Researcher: Which surface does this minibinder cover? The target is an acyl carrier protein from Actinomycetes, and the binder has 94 residues.

Target sequence: MTSSAVPSPADVRSRTRDALRQRLGPLDTVPDETPLPDALGPRYDSLTALECIGLVEAEFGIEVDFIEHDVRHAFRSIAAITGFVHDLLEDQASLRAHR

Starting binder: SLREAVEALEELLQELEELAAQGEKADEKELKRLMREVGRAAKAVTREVKKVRAEAKAKGIKKPSKKMRKLIRRGLAVAKKALEFLNYLVSLLQ

Folding the sequences together gives this model.
Amino acid sequence: MTSSAVPSPADVRSRTRDALRQRLGPLDTVPDETPLPDALGPRYDSLTALECIGLVEAEFGIEVDFIEHDVRHAFRSIAAITGFVHDLLEDQASLRAHR
Amino acid sequence: SLREAVEALEELLQELEELAAQGEKADEKELKRLMREVGRAAKAVTREVKKVRAEAKAKGIKKPSKKMRKLIRRGLAVAKKALEFLNYLVSLLQ
């Protein structure tokens, strides 16, 4: 399987939902923009968020730096995670293309 | 291993707490360095816990051993403490 380009925002979103489902369970009723603490209540605590960060890192092959990024903000919702990941992947692809 | 990850996190968190206790005397670069190490170690603990649980589930085992469950509880507690302390320190560095 050849990967030649940054995944589309829609592809990033789909893969993000799949990765998060591994820890959070079904997300069918959770809108992209709804803050995860609001949608899931006490099930989404700081430890759960840390585990979700790890799942996203594994899915996309990235490393999230807690100091350089406001991870509480970036991981507040599915939409926020999708945008954050897509931007990071675009930045990485830009550097790689420069050689 | 989970045990190695938990012990590493505990040591790093203690070092971070000791440095942070110096207040304004603490070297900011060293503080940020330890904060990053603690963050990586906390993520490593959660990865090891997930791995242990996934292996048990794949084998049809309902529960890991009593010793392993105790280690998991210890690791998750210290990872949560570490993350909360990191969030606190990030807010102070604003």

Modeller: The site centres on the target's helical stretch from Ser46 to Glu57 and the loop from Glu63 to Ile67, with Gln22, Asp45, Val71 and Arg72 also taking part. It mixes hydrophobic side chains with several acidic ones. Every structure and binding effect we discuss is computed rather than measured. The starting binder, our first working design, has no reliable predicted placement on the target.

Researcher: What happens with R36I and T46R together?

Modeller: This mutant is inferior by the score. In the binder's second helix, position 36 loses a positive charge, while position 46 gains one along with much more bulk. Neither version docks convincingly, so contacts cannot explain the drop. The starting design stays.

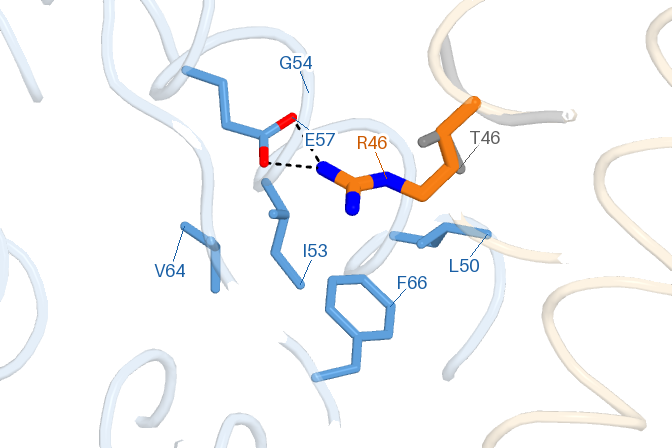
T46R, with the old binder laid onto the new pose, showing the old side chain in gray, the new in orange, and target Leu50, Ile53, Gly54, Glu57, Val64 and Phe66 in blue. Each close-up shows one of several predicted models, with close polar atoms joined by dashes; the text goes by what most predictions agree on, which may be fewer bonds.

Researcher: And K43N with L83P?

Modeller: It is predicted to bind more weakly and is set aside. Asparagine removes a charge from the binder's second helix, and proline may disrupt the third, since it cannot donate a backbone hydrogen bond. With the placement still uncertain, neither mutation can be singled out.

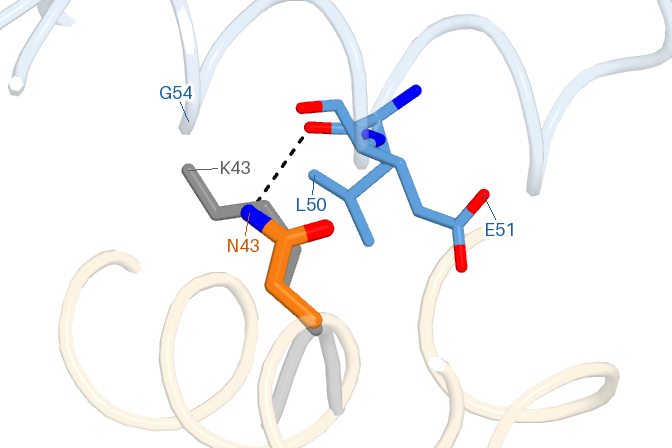
K43N, with the old binder laid onto the new pose, beside target Leu50, Glu51 and Gly54.

Researcher: How about R36E with L86A?

Modeller: By the score, that pair is also inferior to the start. It reverses a charge on the binder's second helix and trims a hydrophobic side chain on the third. An added acid might suit this acidic site poorly, but there is no trustworthy pose to support that.

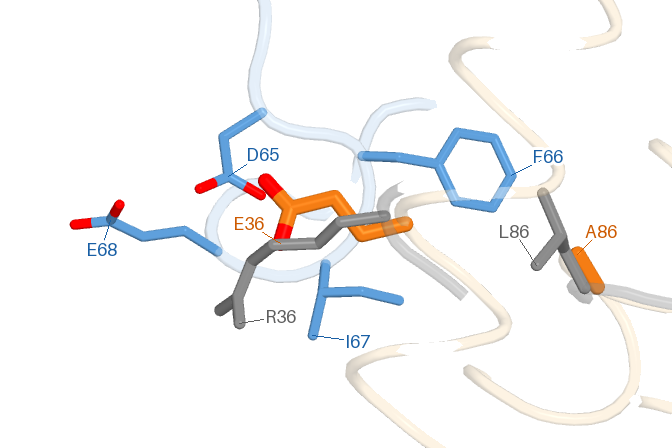
R36E and L86A, with target Asp65, Phe66, Ile67 and Glu68.

Researcher: What do R40K and L76Y do?

Modeller: They leave the score about level, so the working design is unchanged. Binder position 40, in the second helix, stays positive, and position 76, in the third, becomes aromatic. How the binder sits remains unresolved.

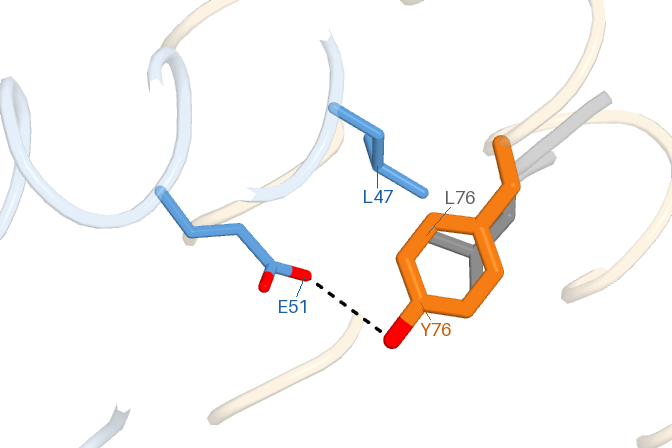
L76Y, with target Leu47 and Glu51.

Researcher: What about L83F alone?

Modeller: It is predicted to bind far more tightly and becomes the working design. The binder now has a well-defined pose, with Phe83 on its third helix nestled against target Ser46, Leu50, Ile53, Phe66 and Val71. The broad ring probably fills this largely hydrophobic patch more completely than leucine can, anchoring the binder.

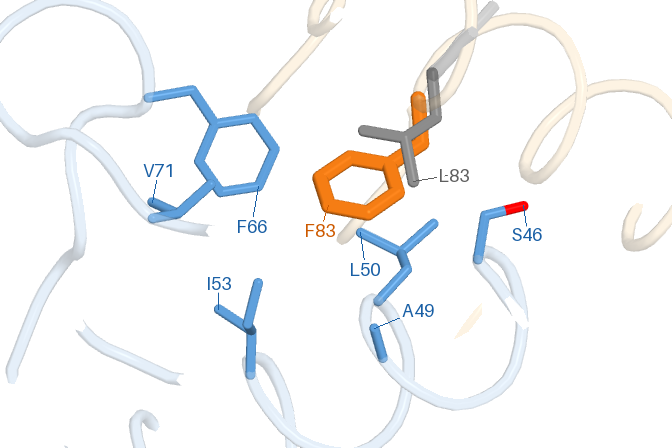
L83F, with target Ser46, Ala49, Leu50, Ile53, Phe66 and Val71.

Researcher: With Phe83 in place, what does S91D do?

Modeller: Predicted binding is essentially unchanged, and the mutation is not kept. Ser91, late in the binder's third helix, only grazes target Arg72, whereas aspartate forms a salt bridge with it. Meanwhile, binder Phe83 loses contact with target Val71. The new ion pair may barely repay the cost of drawing its charges out of water.

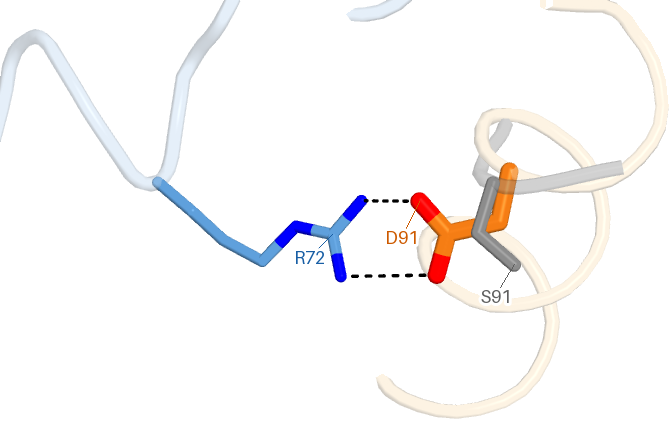
S91D, with target Arg72.

Researcher: And L76Q together with L86V?

Modeller: This mutant is superior by the score, and both mutations carry forward. On the binder's third helix, position 76 still rests against target Leu47 and position 86 against target Phe66, while binder Lys80 gains a contact with target Ser46. The smaller valine may let the helix settle, or polar glutamine may suit a partly exposed spot, but their effects cannot be separated.

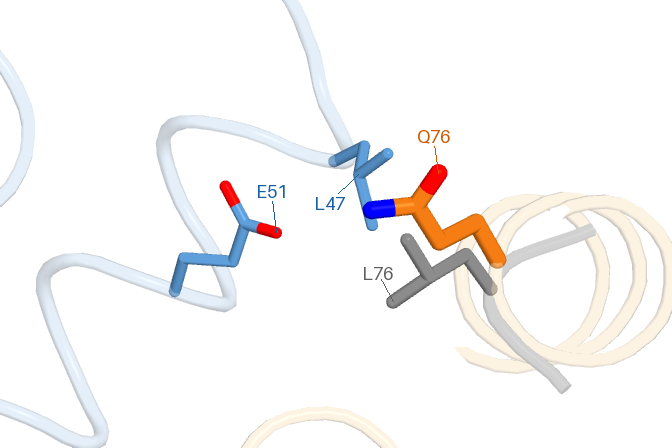
L76Q, with target Leu47 and Glu51.

Researcher: How does K50R with A79E fare?

Modeller: Predicted binding is far weaker, so the pair is dropped. In the binder's second helix, Arg50 keeps lysine's contact with target Leu55 but loses its hydrogen bond to target Gln22. In the third, Ala79 only brushes target Leu50, while Glu79 presses against target Leu47 and Leu50 and lies near target Glu51. Binder Thr46 also parts from target Leu50. An acid crowded against hydrophobic groups and a like charge is a plausible cause, though the pairing leaves that open.

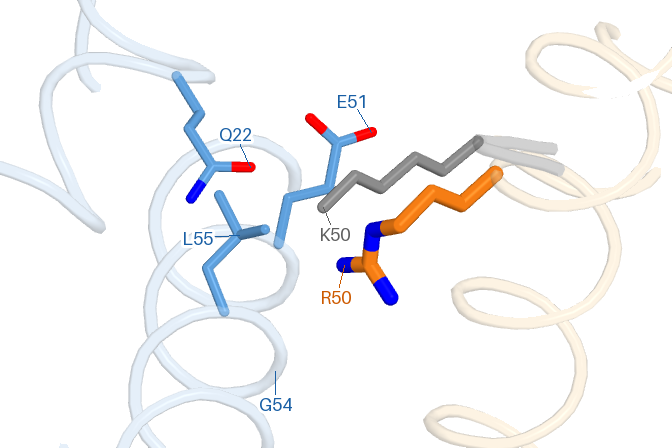
K50R, with target Gln22, Glu51, Gly54 and Leu55.

Researcher: What does S91D do now that the binder carries Gln76 and Val86?

Modeller: Again the score hardly moves, and serine stays. Here binder Ser91 has no persistent contact, and Asp91 once more pairs with target Arg72. In both backgrounds, an attractive-looking salt bridge brings no clear predicted benefit.

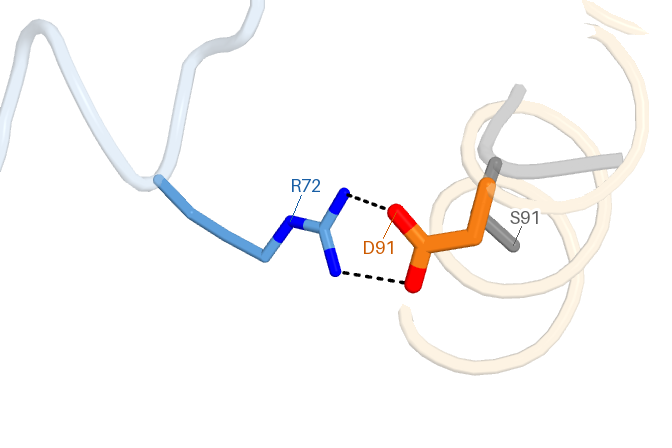
S91D, shown beside target Arg72.

Researcher: What about A42L and K80V?

Modeller: The mutant is inferior by the score and is not adopted. Ala42, on the binder's second helix, just reaches target Leu50, while leucine lies against both Leu50 and Phe66 of the target. Binder Val80 keeps lysine's contacts with target Ser46 and Leu47 but cannot form its salt bridge to Asp45. Binder Arg36, Thr46 and Lys50 also lose interactions with target Asp65, Glu51 and Gln22, respectively. Extra bulk may shift the second helix, the lost charge may matter, or both.

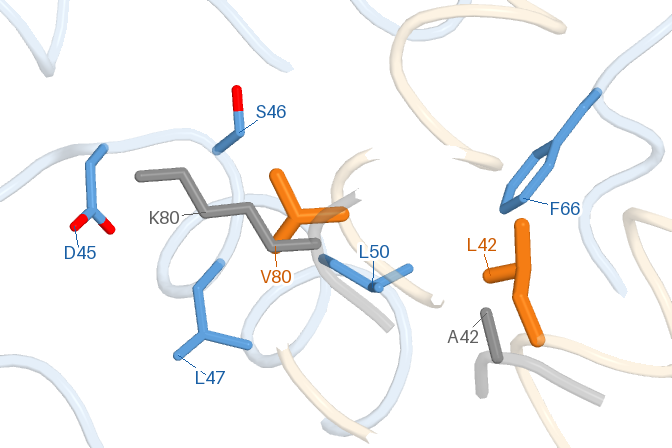
K80V and A42L, with target Asp45, Ser46, Leu47, Leu50 and Phe66.

Researcher: And A42P by itself?

Modeller: It is predicted to bind much more weakly, so alanine remains. Proline makes fuller contact with target Leu50, but the neighbouring binder Lys43 loses its packing against target Glu57 and Phe66 and its hydrogen bond to the backbone of target Val64. Proline probably distorts the helix and pulls that lysine out of position.

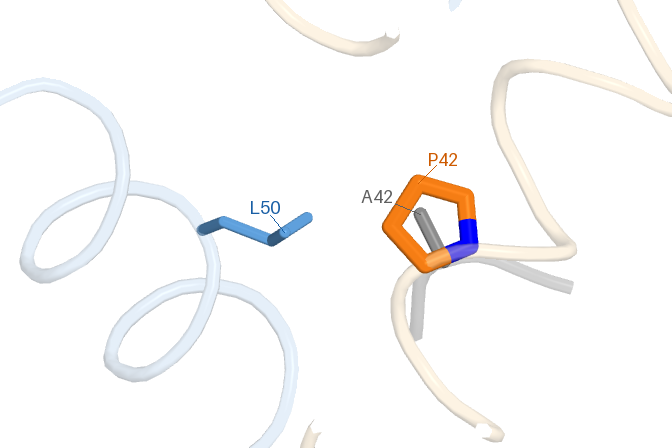
A42P, with target Leu50.

Researcher: What is the effect of F83K?

Modeller: By the score it is far inferior, and phenylalanine is retained. Where the ring sat against target Ser46, Leu50, Ile53, Phe66 and Val71, lysine leaves the whole binder without a dependable placement. A flexible, charged side chain presumably fits this patch badly. Since leucine also gives no clear pose, size and shape seem to matter as well as hydrophobicity.

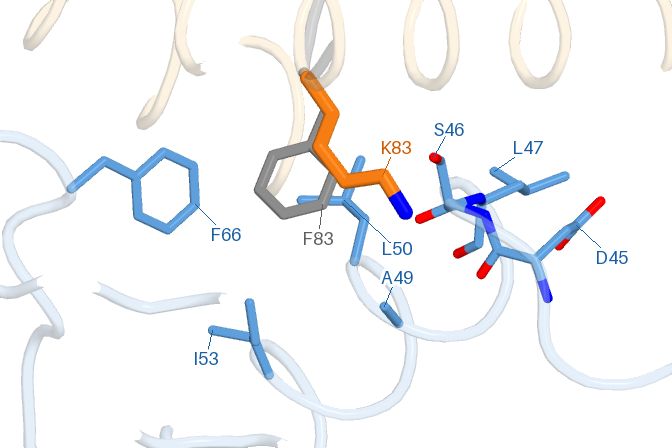
F83K, with the mutant laid onto the earlier design's pose, among target Asp45, Ser46, Leu47, Ala49, Leu50, Ile53 and Phe66.

Researcher: How does K50A compare?

Modeller: It scores about the same, and the working design keeps Lys50. Alanine gives up both the hydrogen bond to target Gln22 and the contact with target Leu55, so these appear dispensable. That suggests the lost hydrogen bond does not explain the result for K50R with A79E. Suspicion shifts toward Glu79, although arginine could carry a cost of its own.

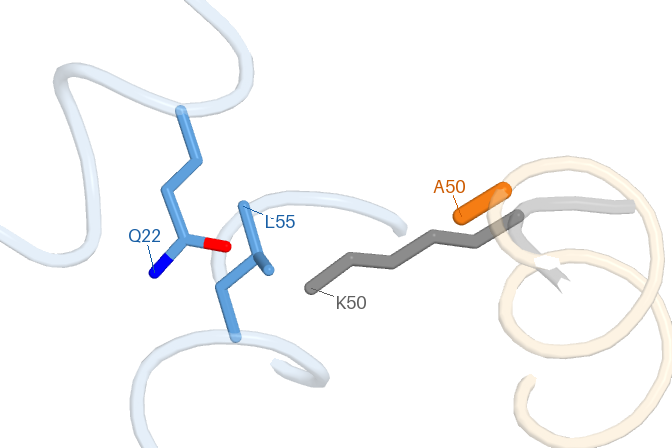
K50A, with target Gln22 and Leu55.

Researcher: What happens with N87L?

Modeller: Tighter binding is predicted, and this becomes the working design. At this position in the binder's third helix, asparagine and leucine both lean on target Arg72, and elsewhere binder Lys80 loses its contact with target Ser46. Those contacts do not explain the gain. Leucine may better match the hydrocarbon portion of the arginine, and it generally favors a helix more than asparagine does.

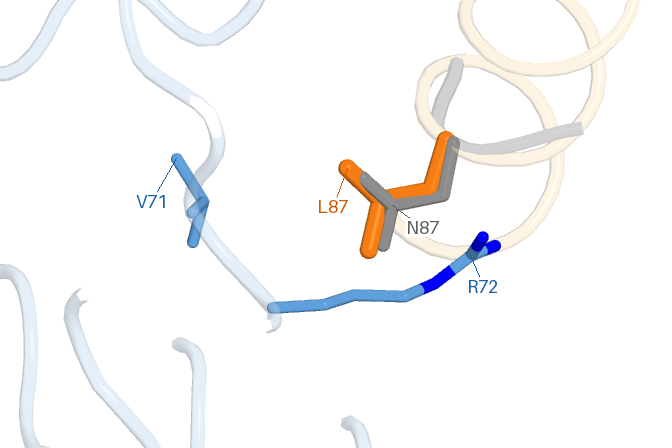
N87L, with target Val71 and Arg72.

Researcher: And R40L combined with A42I?

Modeller: That combination is inferior by the score and is left behind. Binder Arg40 forms a salt bridge with target Glu63, which leucine scarcely reaches. Binder Ile42 replaces alanine's light touch on target Leu50 with packing against Leu50 and Phe66. However, binder Lys32 loses target Ile67, and binder Thr46 loses target Leu50 and Glu51. As with A42L, bulk may be displacing the helix, but both mutants also remove a salt bridge, so size is not isolated.

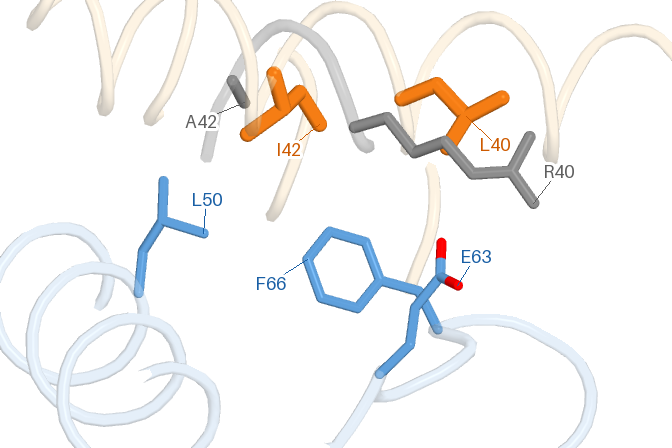
A42I and R40L, with target Leu50, Glu63 and Phe66.

Researcher: What does Q94N do?

Modeller: It makes no appreciable difference to the score and is not kept. Position 94 is in the loop at the binder's C terminus, where neither amide side chain holds a lasting contact with the target.

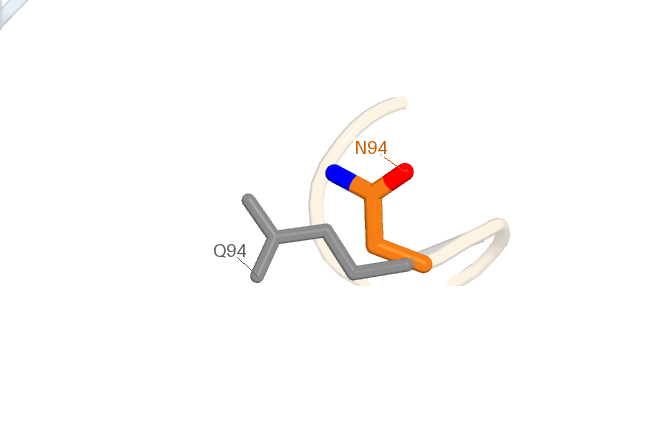
Q94N, with no target residue close enough to be drawn.

Researcher: Which design comes out best overall?

Modeller: The one carrying L76Q, L83F, L86V and N87L. It is far superior to the start by the score, and its interface is predicted with confidence.

Final binder: SLREAVEALEELLQELEELAAQGEKADEKELKRLMREVGRAAKAVTREVKKVRAEAKAKGIKKPSKKMRKLIRRGQAVAKKAFEFVLYLVSLLQ

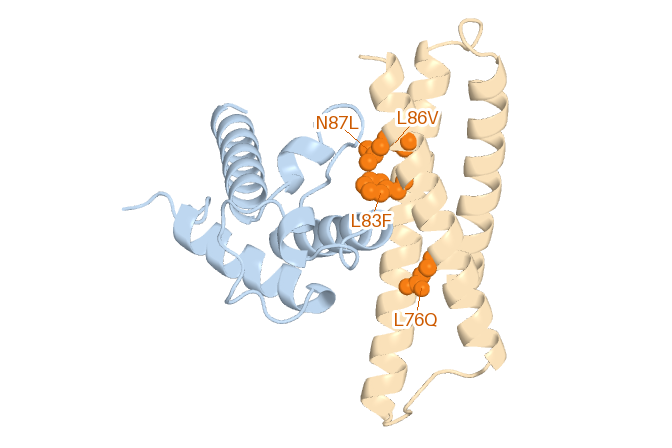
The whole final complex, with the target in pale blue, the binder in pale orange, and the side chains that differ from the start as orange spheres.

Researcher: So what does this target want from a binder?

Modeller: Above all, the predictions favor phenylalanine at binder position 83, against target Ser46, Leu50, Ile53 and Phe66. Along the same helix, they favor Leu87 against target Arg72 and, as a pair, Gln76 and Val86 against target Leu47 and Phe66.

Around that core, the favored design meets the target's acids with positive side chains: binder Arg36 with Asp65, Arg40 with Glu63, Lys43 with Glu57, and Lys80 with Asp45. Mutants removing these charges all score lower, though each carries a second mutation. Binder positions 91 and 94 look tolerant of the changes tried, and position 50 accepts alanine.

The predictions also favor keeping alanine at binder positions 42 and 79, with the caution that most of that evidence comes from paired mutations. They argue against proline in the interface helices, lysine at position 83, and probably an acid beside target Glu51. An added contact is best judged alongside whatever it displaces elsewhere.